Scientist: This site mixes exposed hydrophobic side chains with lysines and arginines, mostly on loops, so a binder must cover greasy patches while accommodating charge. The target is a six-bladed beta-propeller from Desulfobulbaceae, possibly one domain of the protein.

Target sequence: MYIADFYNQRIQVLAKDGSSVRQYGETGKIGIRKGRFNYPTDVALLPDNSLVVADAYNDRIQIFGADGRFVRKWGGLFGMNISGSRPGWFRTATGVTVGPENNIFVADFYNHRIQKFTRKGKFLAIIGTEGIAPASSIFPLI

Starting minibinder: MKFRIRLQGRDLPAELYRDPDEDGVYGVAVDADGPLLQFKLRLDDDGRVTITEANVDNIEELTADNPAVARVLRRVARKAERVLAAAA

Computed backbone of the complex, before any changes:
Amino acid sequence: MYIADFYNQRIQVLAKDGSSVRQYGETGKIGIRKGRFNYPTDVALLPDNSLVVADAYNDRIQIFGADGRFVRKWGGLFGMNISGSRPGWFRTATGVTVGPENNIFVADFYNHRIQKFTRKGKFLAIIGTEGIAPASSIFPLI
Amino acid sequence: MKFRIRLQGRDLPAELYRDPDEDGVYGVAVDADGPLLQFKLRLDDDGRVTITEANVDNIEELTADNPAVARVLRRVARKAERVLAAAA
Repeated sequence: MYIADFYNQRIQVLAKDGSSVRQYGETGKIGIRKGRFNYPTDVALLPDNSLVVADAYNDRIQIFGADGRFVRKWGGLFGMNISGSRPGWFRTATGVTVGPENNIFVADFYNHRIQKFTRKGKFLAIIGTEGIAPASSIFPLI
Repeated sequence: MKFRIRLQGRDLPAELYRDPDEDGVYGVAVDADGPLLQFKLRLDDDGRVTITEANVDNIEELTADNPAVARVLRRVARKAERVLAAAA
């Protein structure tokens, strides 16, 4: 069982008997580097047991492998802890859910929206705006 | 670090950010008056910058098919080298 331990800056993995199996983050310490958290608010599991963490006040998502190793981060500018309202940017990423095709849905709380990503962190859509062409990054310069 | 960059005849505001997680890794955001162009960069020991990612799918394919894309990437990398060298 995975618990987002918000005030202690950690994710705990507990056995059925309540004993600690594994921990992510450093207990009681806010961190901005990979593997550390600033008030993590939610977790979700991918089918391969990779762990998806809503690292809410770092405005990013982090993914860890089933073995506990850091895999990737995203949000804002490539997961560099920068907030905003552009597609792929967050203002407090409070929730995560794994949906169909292993796409990741993120609750972007202060932007009042849900954003959809591939499991590799590529922006797909703001929910409710699917079918509106997203701004392509380089086309205006060509 | 804020700077300006000229891309395809347009003078655009940009900002460079250091990745707190990886030494030598940076991001650049260029405000193209609507879309935000986003690039992930690596700075090597020789002071050269390579663009490792952009906020479009299939950047390698786009670069191969479009010389203008290749020129934009090169100009971003070269400008980032100058900005980082000036900050050293």

Colleague: The structures and binding changes here are computational predictions, not experimental observations.

Scientist: What does G27I+F39P+K40H do to the binder? G27 grazes target L77 and M80, F39 grazes target F78 and I138, and K40 rests against target F78.

Colleague: It ranks worse than the start, with no reliable placement on the target. Proline may disrupt strand 4, but the three effects cannot be separated.

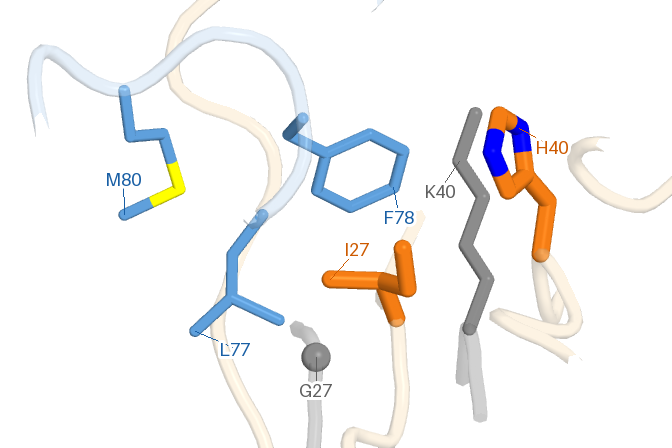
Binder K40H and G27I are shown near target L77, F78 and M80, with old side chains gray, new ones orange and target residues blue. These views use one predicted model apiece and draw its polar contacts as dashes; the discussion ignores those that don't recur across predictions.

Scientist: And G27W alone, on strand 3 beside target L77 and M80?

Colleague: The modelled interaction gets weaker, and the binding position is uncertain. Both isoleucine and tryptophan may be too bulky here.

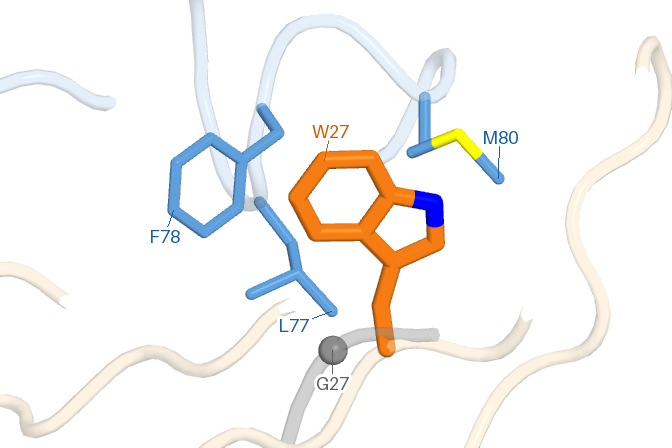
Binder G27W is shown near target L77, F78 and M80.

Scientist: What about L37A+F39M+I59E? L37 contacts target S137 and L141, F39 skims target F78 and I138, and loop residue I59 skims target I138.

Colleague: It is predicted to bind better and becomes the best design so far. The new side chains make only marginal contact. The binder shifts, and its N58 hydrogen-bonds to the target P87 backbone, while salt bridges from its D19 to target K73 and its D21 to target R60 disappear. The repositioning may help, but no single mutation earns the credit.

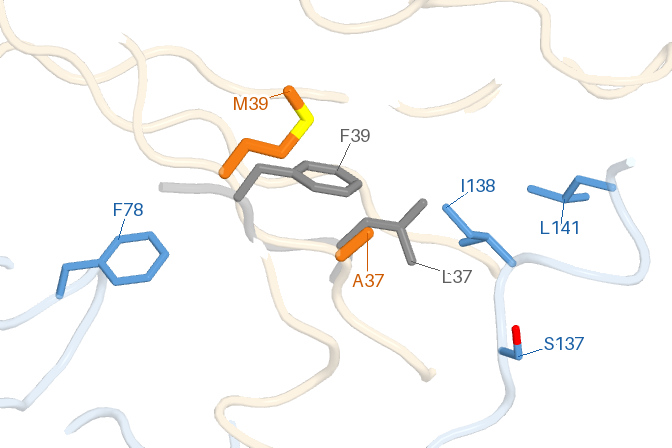
Binder L37A and F39M are shown with target F78, S137, I138 and L141.

Scientist: Building on that, Y17M+Q38E+L62F? Y17 lies against target L77 and I82. Q38 contacts target L77 and F78 and hydrogen-bonds to target W89, while L62 brushes target F139.

Colleague: It ranks far worse, without a dependable pose. Putting a charge beside hydrophobic residues and removing an aromatic ring could both be costly.

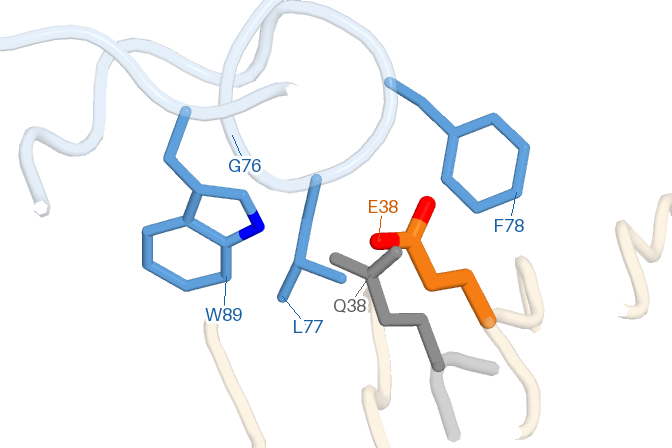
Binder Q38E is shown with target L77, F78 and W89.

Scientist: How does A29R+E53L+L62F fare? A29 and L62 lightly touch target L77 and F139, respectively, and E53 leans on target F78.

Colleague: By the model, it is far less likely to bind, and no clear arrangement emerges. Arginine may crowd the hydrophobic patch, though that is not isolated.

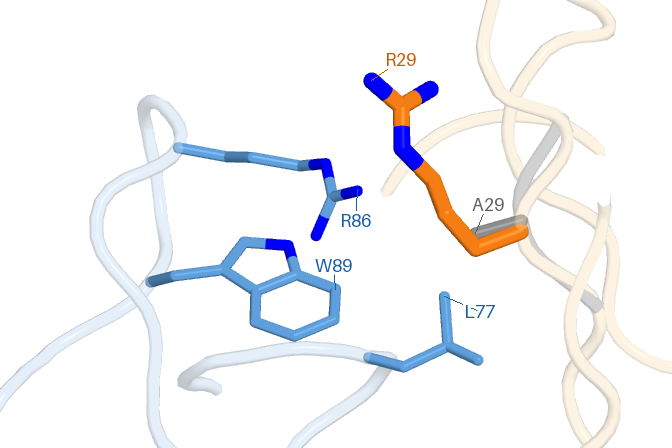
Binder A29R is shown with target L77, R86 and W89.

Scientist: And L7Q+P20K+N55D? L7 contacts target L141, P20 sits against target I32 and M80, and N55 grazes target F78.

Colleague: Predicted binding is far worse, with no trustworthy placement. Replacing nonpolar contacts with polar groups is a plausible cause.

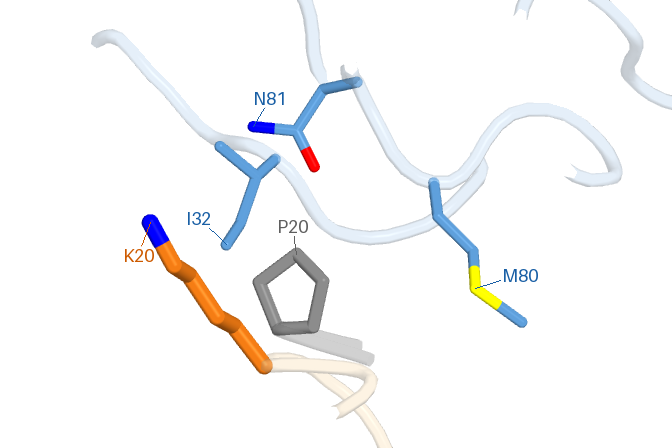
Binder P20K is shown with target I32, M80 and N81.

Scientist: What of D21Y? This loop aspartate hydrogen-bonds with target R33 and the target K34 backbone, and forms a salt bridge with target K73.

Colleague: It ranks far worse and cannot be placed reliably. A small carboxylate probably suits this basic patch, whereas tyrosine adds bulk and removes the charge.

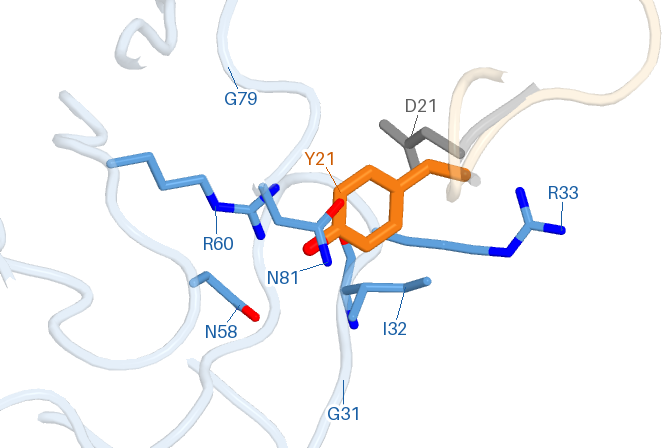
Binder D21Y is overlaid on the earlier design's pose near target I32, R33 and R60.

Scientist: What happens with V28T+D57A+E60N? V28 skims target L77, D57 skims target P87, F123 and A135, and E60 has no stable partner.

Colleague: The modelled interaction gets weaker. The N60 backbone hydrogen-bonds to target K122, but the binder shifts: its L36 leaves target R86 and W89, and its Q38 leaves target F78. Those losses may outweigh the gains.

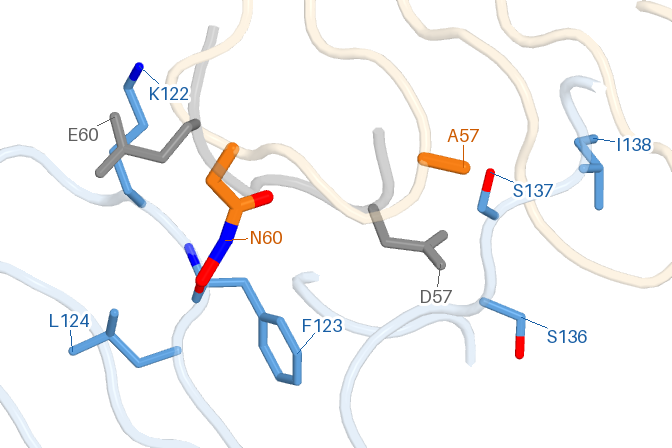
Binder D57A and E60N are shown near target K122 and F123, with the old binder overlaid on the new pose.

Scientist: And R10Q+D57F+E60D? Of these, only D57 reaches the target, through those same light contacts.

Colleague: This variant ranks worse. Q10 meets target I138, while F57 and D60 find no lasting partner. The binder moves, losing the L36 contacts and the hydrogen bond from Q38 to target W89, which likely matters more.

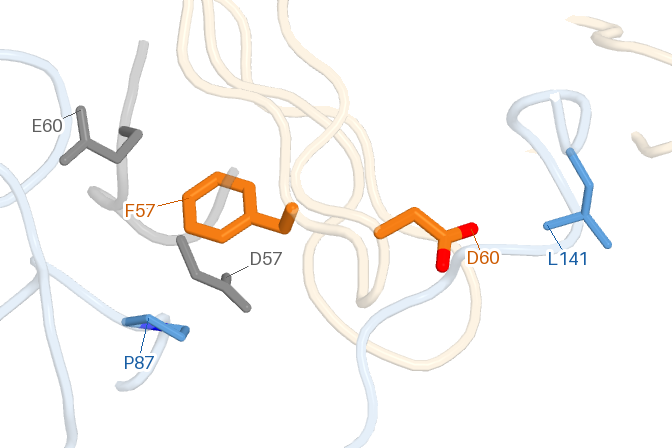
Binder D57F and E60D are shown with target P87 and L141, with the old binder overlaid on the new pose.

Scientist: What about E60D alone, shortening that unengaged loop side chain?

Colleague: It is predicted to diminish binding. D60 gains a salt bridge with target K122, but binder L36 loses target W89, and binder N58 loses its bond to target P87. The new ion pair apparently does not compensate.

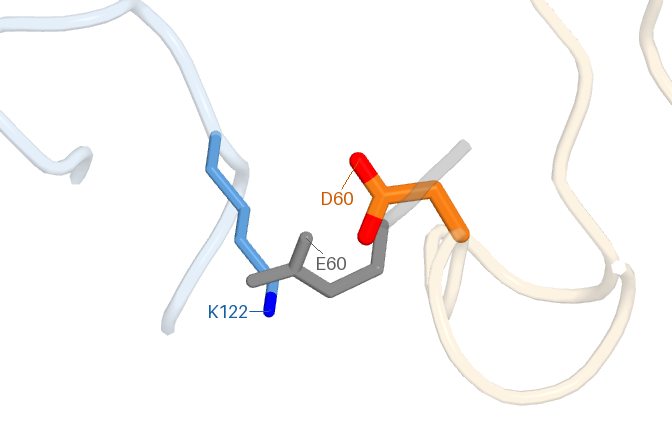
Binder E60D is shown with target K122.

Scientist: And next door, E59G? The glutamate only brushes target K122, F123 and I132.

Colleague: The modelled interaction gets stronger, making this the best design so far. G59 still brushes target K122 and F123, and the salt bridges from D19 to target K73 and D21 to target R60 return. Glycine may let the loop settle more comfortably.

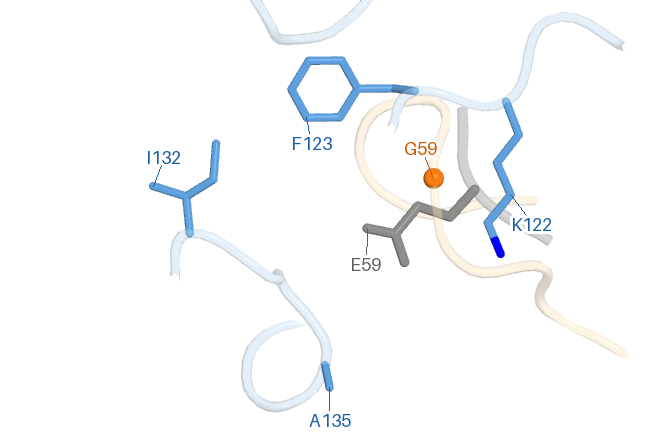
Binder E59G is shown with target K122, F123 and I132.

Scientist: From there, L12I+D21G+E60R? L12 contacts target L141, D21 engages target R33, K34, R60 and K73, and E60 grazes target I138.

Colleague: It ranks far worse. I12 loses contact, G21 retains only faint contacts, and the new arginine just reaches target K122. Losing the carboxylate is a likely cause, consistent with D21Y.

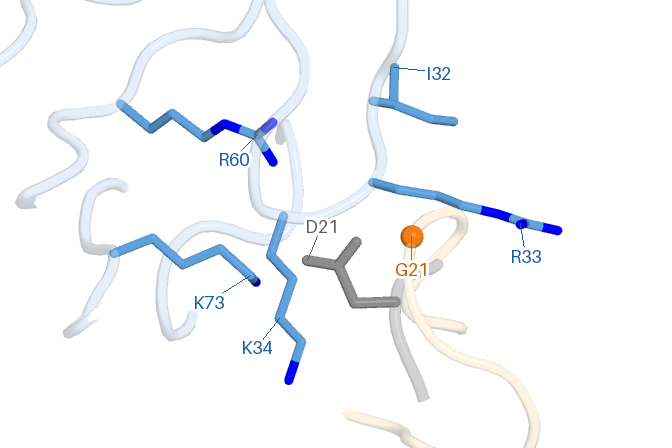
Binder D21G is shown with target R33, K34, R60 and K73.

Scientist: How about Y17K+M39K+N66F? Y17 covers target L77 and I82, while M39 skims target F78 and N66 skims target I142.

Colleague: It is predicted to bind worse. In a shifted pose, K17 contacts target M80 and I82 and bonds to the target N81 backbone, but leaves target L77. K39 remains marginal and F66 is unengaged. Binder E15 gains contacts while Q8 and D19 lose some, so the missing ring may be only part of the reason.

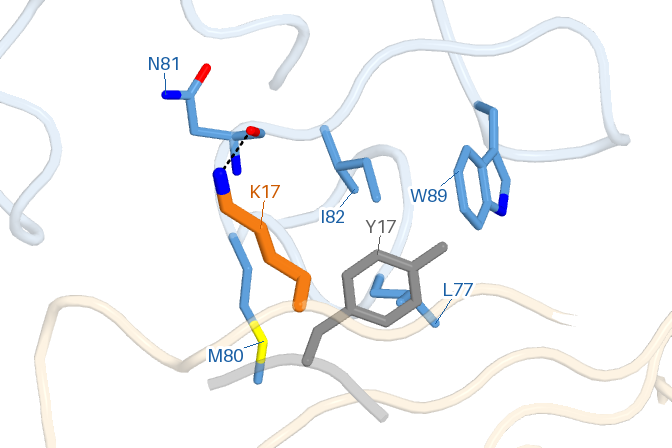
Binder Y17K is shown with target L77, M80, N81 and I82.

Scientist: And P35A+Q38G+K40L? P35 touches target S137, Q38 engages target L77, F78 and W89, and K40 lies across target F78 and M80.

Colleague: The modelled interaction gets much weaker, leaving no credible pose. Glycine removes the glutamine's packing and hydrogen bond and may loosen strand 4, though the other mutations could contribute.

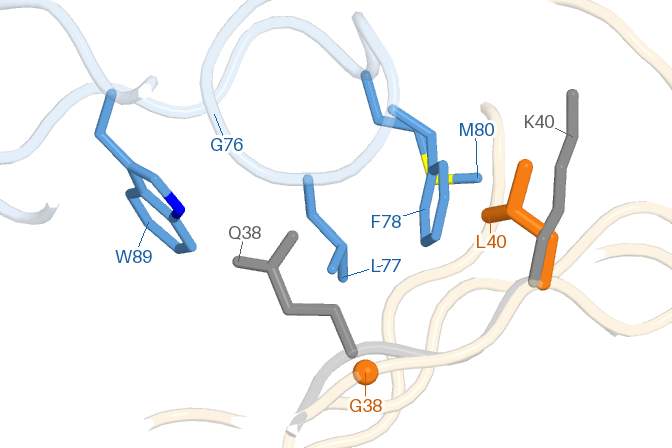
Binder Q38G and K40L are overlaid on the earlier design's pose near target L77, F78, M80 and W89.

Scientist: What does D19G+A37L+M39F do? D19 pairs with target K73 and contacts target M80, A37 has no lasting contact, and M39 grazes target F78.

Colleague: It is predicted to boost binding and becomes the best design so far. The restored L37 meets target F139, F39 stays marginal, and G19 gives up the salt bridge. Hydrophobic packing or loop flexibility could explain the gain, but neither is isolated.

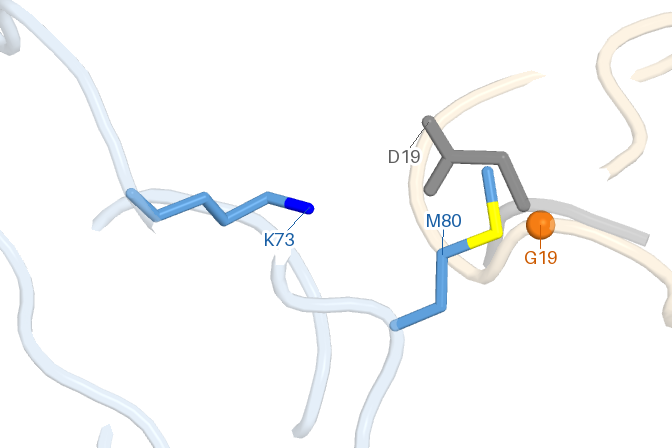
Binder D19G is shown with target K73 and M80.

Scientist: On that background, L16I+A68E+R71A? None of these residues consistently touches the target.

Colleague: It ranks about the same and is not kept. E68, on the helix, reaches target L141, but that contact seems to add little.

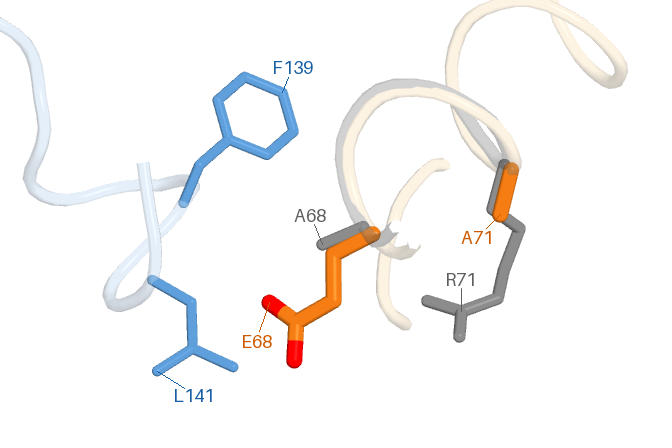
Binder A68E and R71A are shown with target F139 and L141.

Scientist: And V30I+A68E+L73M, also at positions without stable contacts?

Colleague: Predicted binding is essentially unchanged, so it is not kept either. None of the new residues engages the target, which probably explains why.

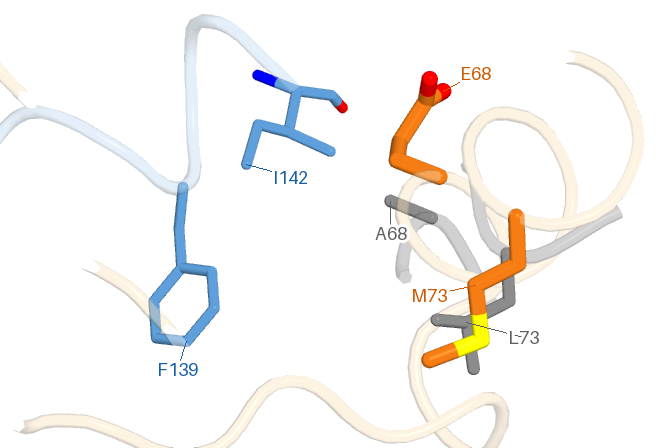
Binder A68E and L73M are shown with target F139 and I142.

Scientist: Which design is best overall?

Colleague: The one reached through L37A+F39M+I59E, then E59G, then D19G+A37L+M39F. Its net change is just D19G+I59G, yet it ranks far better than the start, with a confidently predicted interface.

Final sequence: MKFRIRLQGRDLPAELYRGPDEDGVYGVAVDADGPLLQFKLRLDDDGRVTITEANVDNGEELTADNPAVARVLRRVARKAERVLAAAA

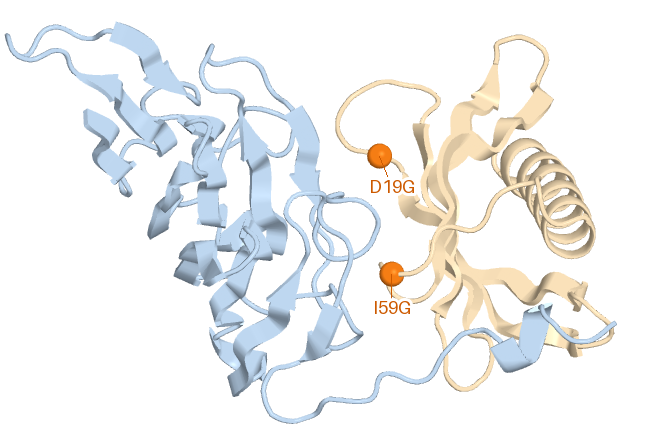
The final complex is shown with the target pale blue, the binder pale orange and side chains that differ from the start as orange spheres.

Scientist: So what does this target want from a binder?

Colleague: The predictions favor covering target L77, F78, M80 and I82 with the binder's aromatic Y17 and the long side chains of Q38, K40 and E53, with the neutral Q38 amide bonding to target W89. Nonpolar residues surround these: P20 against target I32 and M80, L36 against target R86 and W89, and L37 and V72 against target F139. Much of this rests on contacts and combined mutations.

They also favor aspartate at binder position 21 beside target K34 and K73, acidic D31 facing target R86, and binder N58 bonding to the target backbone. Glycine suits binder loop position 59 and is accommodated at 19.

On the binder, they argue against bulk at 27, replacing D21, stripping the contacts of Y17 or Q38, and gaining a peripheral salt bridge at the expense of existing packing and hydrogen bonds.